Designing a minibinder for a tetratricopeptide repeat protein

The target is a tetratricopeptide repeat protein from Alphaproteobacteria.

Target sequence: MNQNPSHRCPDADIAQLLGLAGTNDAELAARVVDLIRAYPSDERLHFLEGSLLAAGRDYEAAAKAMARAIELAPSFAIARFQLGFLQLTSGRPDAARATWASLRHAQGEDPLRFFVEGLDHLIRDEFDEAIRLLERGMAVNTQNAPLNHDMGLLIGEMRARQAGVGGDDGGDVSVASAAQQLLQQAALKSTRH

Starting binder: MSYEEIKKYILSLDADDISKEKLEIQMFYLFNNFKYYKDDEEFLKLFDRAVELYKENIEEEEE

The predicted pose of the binder on its target:
Amino acid sequence: MNQNPSHRCPDADIAQLLGLAGTNDAELAARVVDLIRAYPSDERLHFLEGSLLAAGRDYEAAAKAMARAIELAPSFAIARFQLGFLQLTSGRPDAARATWASLRHAQGEDPLRFFVEGLDHLIRDEFDEAIRLLERGMAVNTQNAPLNHDMGLLIGEMRARQAGVGGDDGGDVSVASAAQQLLQQAALKSTRH
Amino acid sequence: MSYEEIKKYILSLDADDISKEKLEIQMFYLFNNFKYYKDDEEFLKLFDRAVELYKENIEEEEE
Repeated sequence: MNQNPSHRCPDADIAQLLGLAGTNDAELAARVVDLIRAYPSDERLHFLEGSLLAAGRDYEAAAKAMARAIELAPSFAIARFQLGFLQLTSGRPDAARATWASLRHAQGEDPLRFFVEGLDHLIRDEFDEAIRLLERGMAVNTQNAPLNHDMGLLIGEMRARQAGVGGDDGGDVSVASAAQQLLQQAALKSTRH
Repeated sequence: MSYEEIKKYILSLDADDISKEKLEIQMFYLFNNFKYYKDDEEFLKLFDRAVELYKENIEEEEE
């Protein structure tokens, strides 16, 4: 069943919205709300809203927006990856793996497939295999340098744990996932004053 | 991926007939991670260039 084109935000309005990034964040946020009101079934707007909410560190609202985006468009790969990543970093690894399910079927050398496969290993504390797969994804990912940045932070944290930096292995005392500590790491990087 | 890799990629978008859908996906990737580079004037120029390419692709589809 094809969606009615009149329910899609015109591409020109999407482009105008994107052009506000970095210059007027308040207008950007207000415009996204207005466009969602006009085009509530355009999955792109829900993804853009989720991205803004995540940038503002409202991770629960960001996850809700990303979930709406993939509900409207199940094949929206970046929204699906981002929702799973938000779920993982909020301590819900089973939900994240379920959210990522379709990304594992991507054809060819797809960076998101490699990242999800690597994160599957990270969830199981299989750091050598996780690092290998994340690095493979980064090597083929010419399209999303900021995502490579996030994967590099994960790799660094895993390598630090393998080397014993930051504490002893302590057996099972370290119940928090490496991904939860990456949220803490990202918060520390926002110490600009 | 380094800032130079982003620049190289965006410049390569001028070289071929890239589809609107592929440009859109790229714009969404950059936008989703904009927070890391929002104060970097060179990144902002590159992002603006990518938005221009997206707009140009829309106009070509109106034929």

All structures and binding changes here are computed predictions, not measurements.

Trial 1. The binder's Tyr36, on helix 2, makes no lasting contact with the target. What does the replacement Y36R do?

Result: It is predicted to improve binding and becomes the reference, the design on which further edits are made. Arg36 forms a salt bridge with target Asp150, probably giving an idle position a useful charge partner.

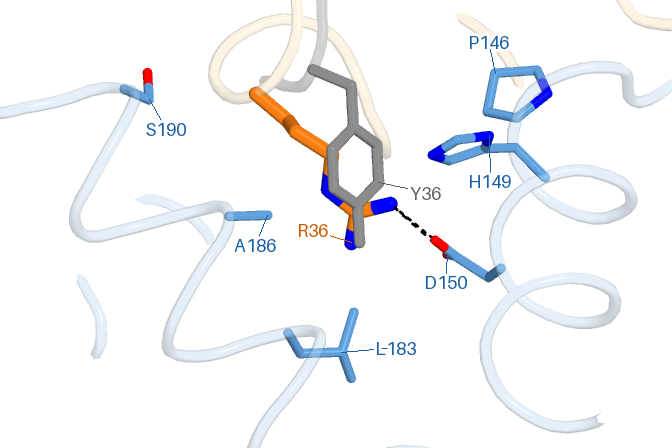
Y36R near target Pro146 and Asp150, with the old side chain gray, the new one orange and target residues blue. These views use one predicted model apiece and draw its polar contacts as dashes; the text goes by what most predictions agree on, which may be fewer bonds.

Trial 2. On binder helix 1, Tyr3 touches target Ala145, and Ile6 touches Thr142 and Ala145. On helix 2, Tyr29 rests against target Ile78 and Asn144. How does Y3L/I6Q/Y29I fare?

Result: The set scores above the reference and is carried forward. Leu3 only grazes Ala145, Ile29 keeps the tyrosine's partners, and Gln6 hydrogen-bonds to the target backbone at Gln143 and Ala145. Binder Asn32 and Tyr54 also gain hydrogen bonds, to target Gln82 and Asp11. These polar links may help, but no single replacement can take the credit.

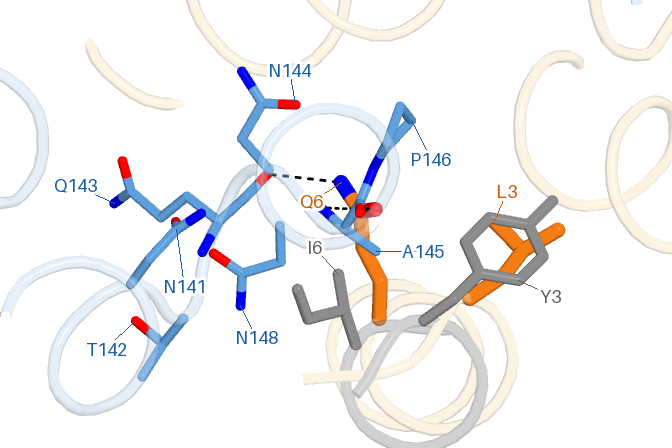
I6Q and Y3L beside target residues Asn141 to Pro146.

Trial 3. Phe31, on binder helix 2, sits among target Leu18, Ala21, Leu28, Leu48, Ser51 and Leu52. What follows from F31E?

Result: The variant scores far below the reference, and the calculation cannot place it reliably. Burying a carboxylate in this leucine-rich pocket would likely cost both hydration and hydrophobic packing.

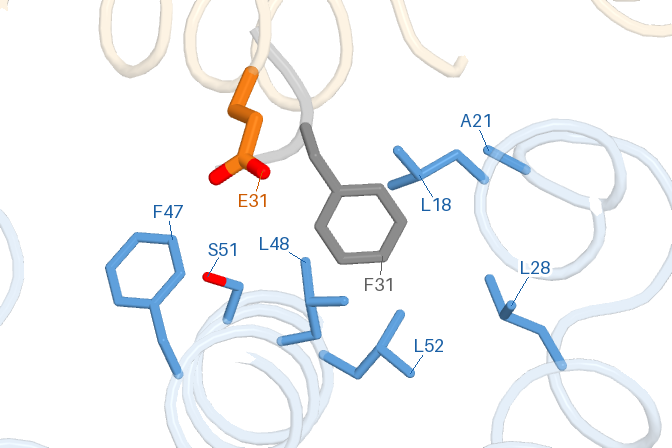
F31E overlaid on the earlier pose, among target Leu18, Leu28, Leu48 and Leu52.

Trial 4. Binder Arg36 pairs with target Asp150 and, in the reference, also touches Ser190 and His193. How does R36K compare?

Result: Lysine is predicted to impair binding. It keeps the salt bridge but not the other two contacts, which suggests that arginine's reach and broad guanidinium group matter alongside its charge.

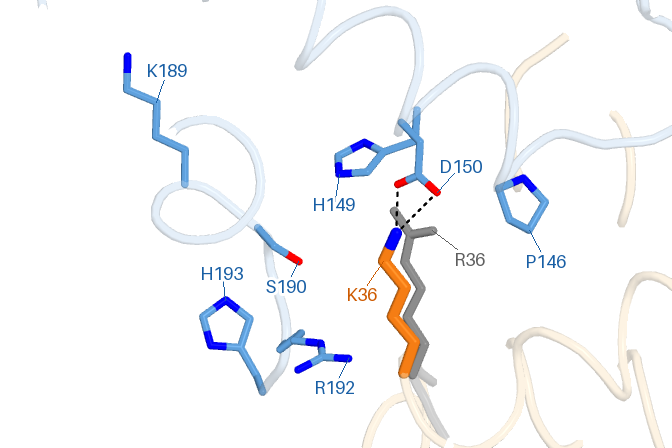
R36K with target Asp150, Ser190 and His193.

Trial 5. Met1, at the binder's tip, lies against target Thr142. What happens with M1Y?

Result: The calculation strongly disfavors it and finds no dependable arrangement of the complex. The single original contact does not explain so large an effect.

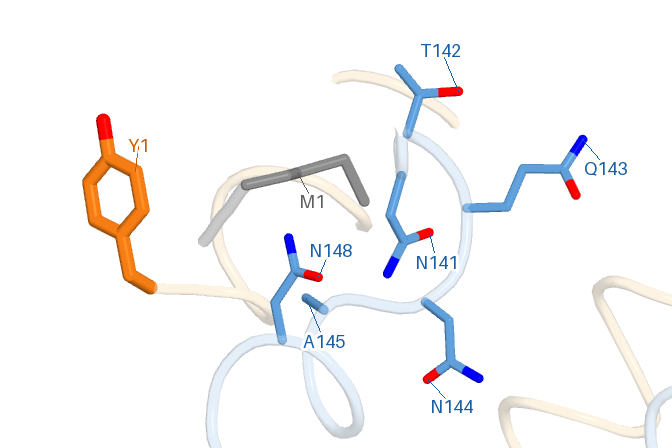
M1Y overlaid on the earlier pose, near target Thr142 and Ala145.

Trial 6. Along binder helix 2, Lys20 pairs with target Asp11. Asn32 touches target Phe47 and hydrogen-bonds to Ser51 and Gln82, while Lys35 pairs with target Asp25 and touches Ala55. What does K20H/N32H/K35Q do?

Result: It scores far below the reference, with its placement uncertain. Giving up two salt bridges while enlarging a hydrogen-bonding residue is a plausible cause, though the effects cannot be separated.

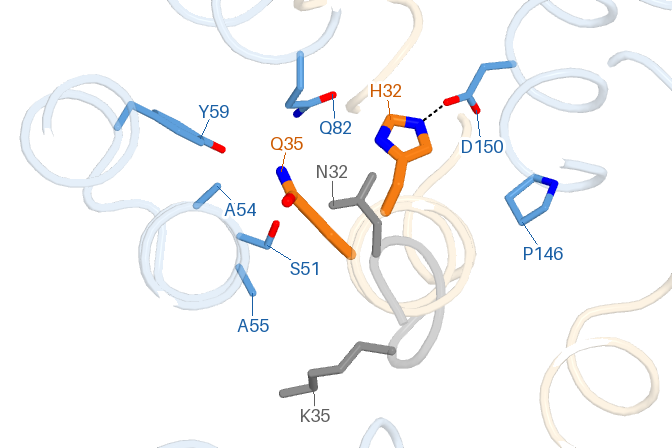
N32H and K35Q near target Ser51, Ala55 and Gln82.

Trial 7. Binder Phe28 nestles against target Arg44, Phe47, Leu48 and Phe76. Binder Phe34 touches target Ala21 and Gly22, and Ile58, on helix 3, touches target Asp11. How does F28K/F34H/I58V fare?

Result: The trio is predicted to impair binding severely and yields no trustworthy binding mode. Lys28 is a natural suspect, bringing positive charge to a largely hydrophobic patch beside Arg44, but it is not tested alone.

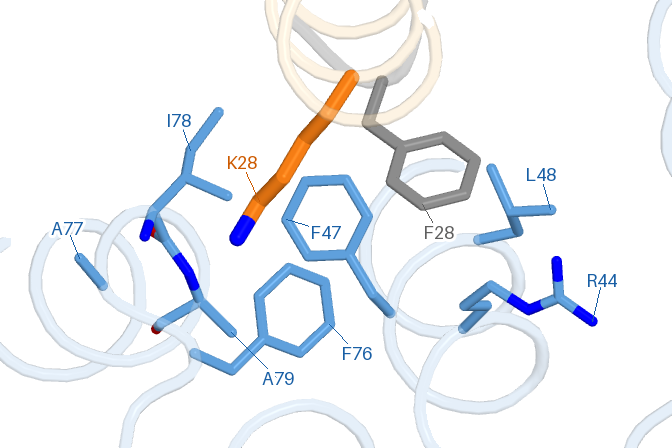
F28K overlaid on the earlier pose, with target Arg44, Phe47, Leu48 and Phe76.

Trial 8. Binder Gln6 hydrogen-bonds to the target backbone at Gln143 and Ala145. What is the effect of Q6T?

Result: The two score about level, and Gln6 stays. The shorter threonine merely brushes Ala145, so those hydrogen bonds appear dispensable and may not explain the gain in trial 2.

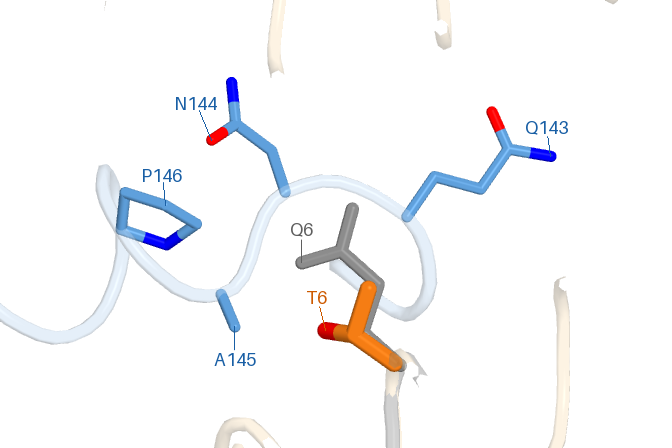
Q6T beside target Gln143, Asn144 and Ala145.

Trial 9. Binder Arg36 reaches target Asp150, Ser190 and His193. What does R36S do?

Result: Serine is heavily disfavored by the calculation. It only skims target Thr191 and Arg192 and forms no salt bridge. Together with the lysine trial, this points to a need for both length and positive charge.

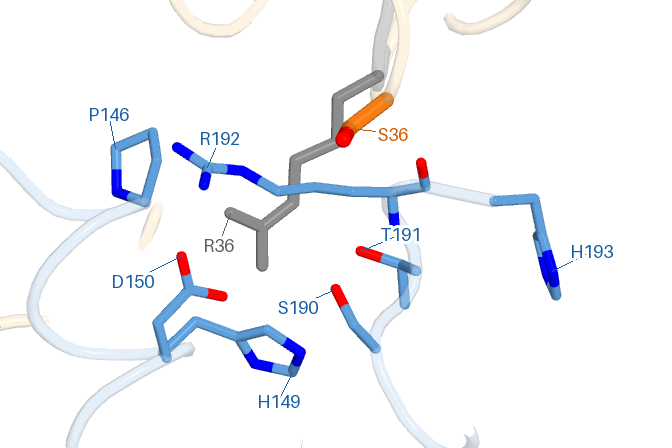
R36S with target Asp150 and Ser190 to His193.

Trial 10. On binder helix 2, Glu24 pairs with target Arg44 while lying near the like-charged Asp11. Binder Met27 touches target Leu18, and Asn33 touches target Pro146. How does E24A/M27L/N33A compare?

Result: It scores far below the reference and cannot be positioned with confidence. Any relief of repulsion from Asp11 seems outweighed, perhaps by the lost salt bridge or by the other two replacements.

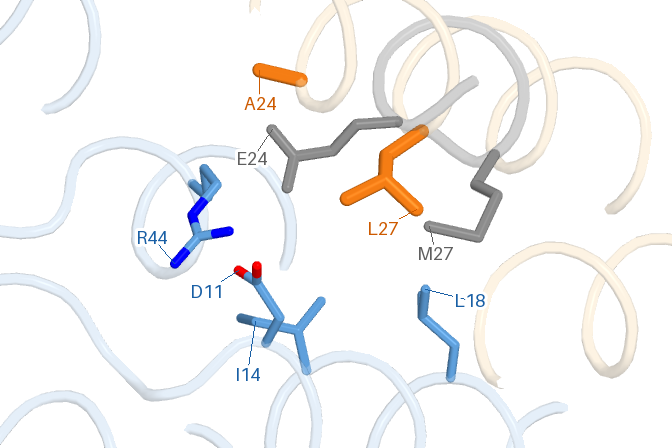
E24A and M27L overlaid on the earlier pose, near target Asp11, Leu18 and Arg44.

Trial 11. Binder Leu3 grazes target Ala145, Gln6 bonds to the nearby target backbone, and Tyr37, on helix 2, rests on target Pro146. What follows from L3M/Q6L/Y37D?

Result: A large loss of binding is predicted, and the complex has no reliable geometry. Since threonine is tolerated at position 6, lost hydrogen bonds there are an unlikely sole cause. Trading a ring against proline for a charged aspartate may contribute.

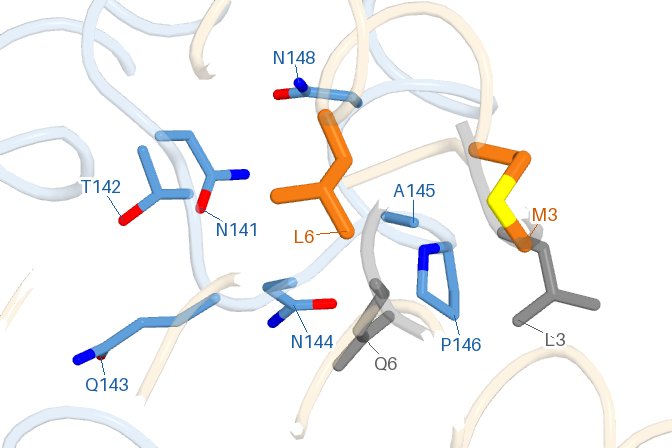
Q6L and L3M overlaid on the earlier pose, beside target Gln143 to Pro146.

Trial 12. Binder Ile29 touches target Ile78 and Asn144, Asn32 bonds to target Ser51 and Gln82, and Arg36 pairs with target Asp150. What does I29N/N32T/R36A do?

Result: The calculation disfavors it. Asn29 keeps the same neighbors, Thr32 touches target Phe47 and Gln82 without either hydrogen bond, and Ala36 loses the salt bridge. Those missing polar links probably matter, although the contacts do not explain why the drop is smaller than with R36S alone.

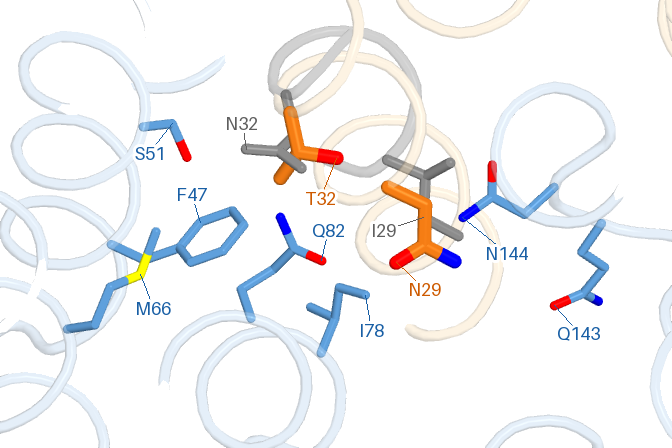
N32T and I29N with target Phe47, Ser51, Ile78, Gln82 and Asn144.

Trial 13. Binder Glu24 lies near both the acidic Asp11 and the basic Arg44 of the target. How does the charge reversal E24R fare?

Result: It is predicted to impair binding sharply, leaving the placement unresolved. Arginine could in principle pair with Asp11, but it would also repel Arg44. Both variants lacking Glu24 suggest that the bridge to Arg44 matters more.

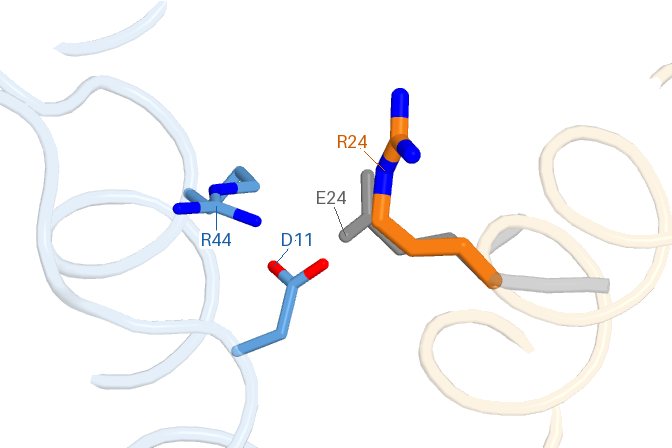
E24R with target Asp11 and Arg44.

Trial 14. Binder Asn33 lies against target Pro146. What happens with N33M?

Result: Methionine scores far below the reference, with no convincing fit to the target. Although a nonpolar chain might seem suited to proline, this spot may need a compact polar residue. The contacts alone do not settle it.

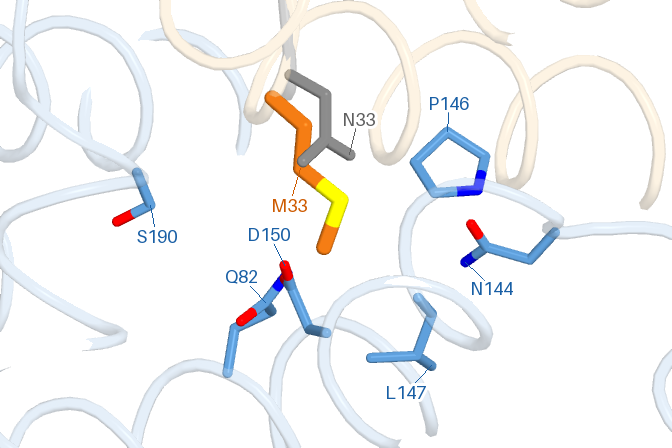
N33M near target Asn144, Pro146 and Leu147.

Trial 15. Phe34, on binder helix 2, covers Ala21 and Gly22 in a target loop. What does F34L do?

Result: Leucine is favored by the calculation, and this variant becomes the reference. Leu34 makes only faint contact with Ala21, but Phe43 on binder helix 3 now meets target Pro146. The smaller side chain may let the binder settle differently, as local contacts do not explain the gain.

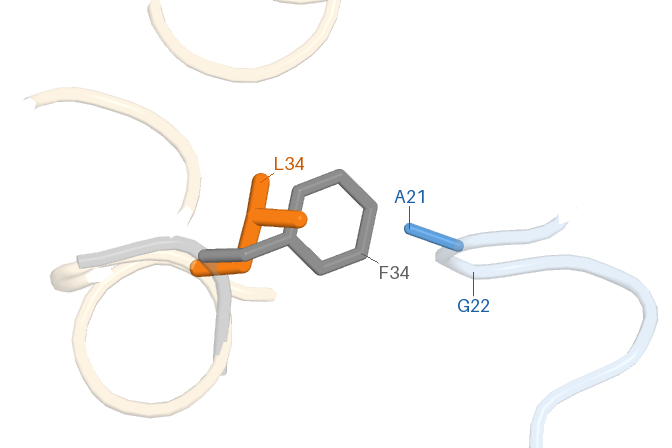
F34L beside target Ala21 and Gly22.

Trial 16. Binder Leu34 just brushes target Ala21. How does L34R compare?

Result: Arginine scores below leucine, despite touching Ala21 and forming a salt bridge with target Asp25. Binder Phe43 loses target Pro146, and Asn32 no longer nestles against target Ser51. As with phenylalanine, a larger residue here may disturb the fit elsewhere.

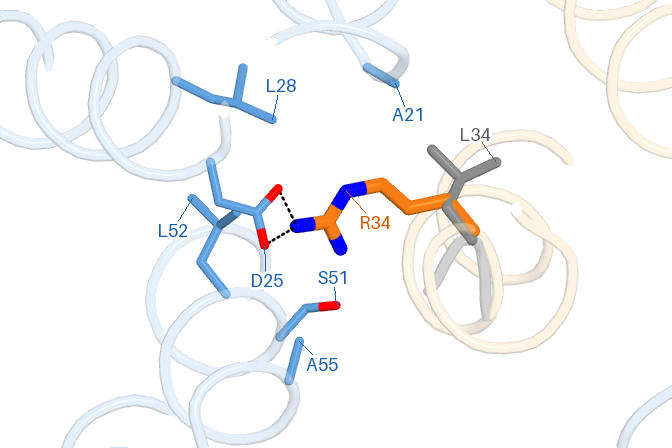
L34R with target Ala21 and Asp25.

Trial 17. Binder Tyr37 rests on target Pro146. On helix 3, Phe47 touches target Leu18 and Ala21, while Tyr54 touches target Ala15 and hydrogen-bonds to Asp11. What follows from Y37F/F47Y/Y54F?

Result: These hydroxyl swaps are predicted to impair binding. Phe37 keeps Pro146, Tyr47 adds a hydrogen bond to the backbone of Leu18, and Phe54 lies against target Ile14, Ala15 and Leu18 but loses Asp11. Binder Phe43 again leaves Pro146. The losses may outweigh the new contacts, though no replacement is isolated.

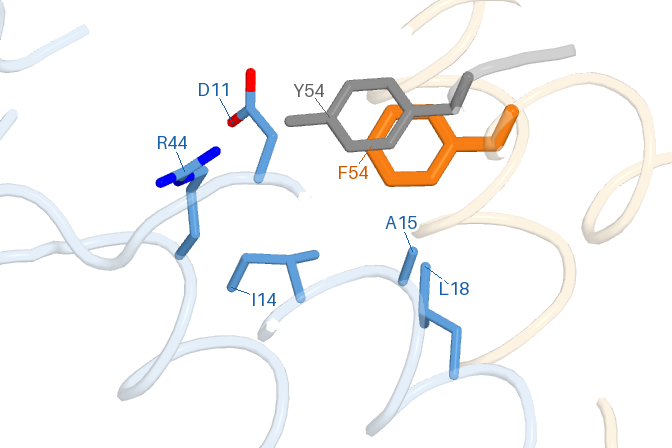
Y54F with target Asp11, Ile14, Ala15 and Leu18.

Trial 18. Ile25, on binder helix 2, leans against target Ile78. What is the effect of I25K?

Result: The variant scores far below the reference. Lys25 makes no persistent target contact, and binder Lys35 loses its hydrogen bond to the backbone of target Ala55. A flexible charged chain is probably a poor substitute for the nonpolar pairing of two isoleucines.

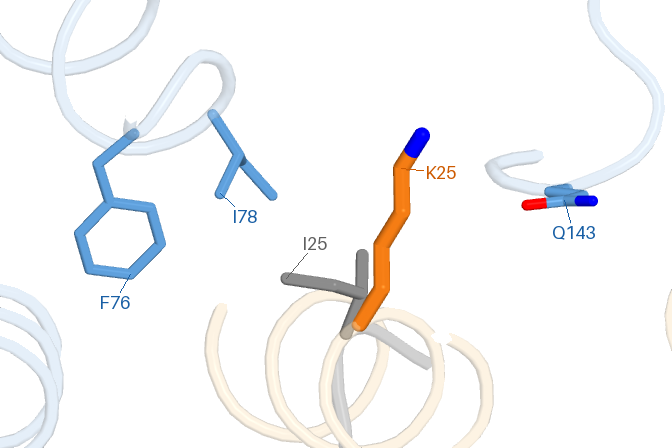
I25K near target Phe76, Ile78 and Gln143.

The best design is that of trial 15, carrying Y3L/I6Q/Y29I/F34L/Y36R. It scores far above the start, and its interface is predicted with confidence.

Final binder: MSLEEQKKYILSLDADDISKEKLEIQMFILFNNLKRYKDDEEFLKLFDRAVELYKENIEEEEE

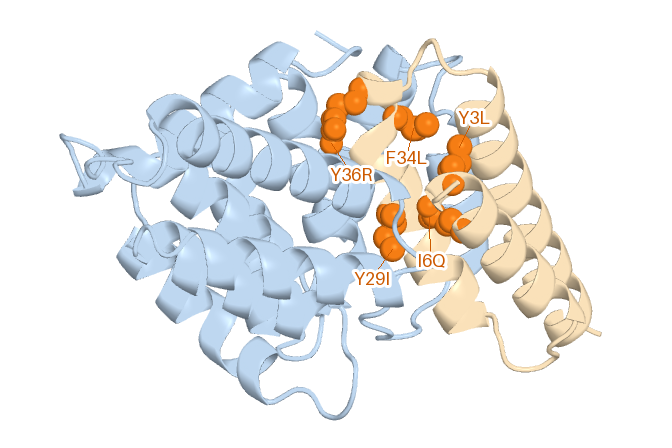
The final complex, with the target pale blue, the binder pale orange and side chains that differ from the start as orange spheres.

The predictions favor a binder whose helix 2 presents a hydrophobic center: Phe31 in the target's leucine-rich pocket, Ile25 against target Ile78 and, on evidence from a combined edit, Phe28 beside target Phe47 and Phe76. Around that center they favor an acidic residue at binder position 24 for target Arg44, a long, basic arginine at 36 for target Asp150, asparagine over methionine at 33, and leucine over larger residues at 34. The hydrogen bonds from binder Asn32 to target Ser51 and Gln82, and from binder Tyr54 to target Asp11, look worth keeping, although neither position is tested alone. Binder position 6 accepts glutamine or threonine.

The calculations disfavor charges in the hydrophobic center, charge reversal at binder position 24, short side chains at 36 and tyrosine at 1. They also caution against judging a replacement by its own contacts, since a new salt bridge can come with a poorer predicted fit overall.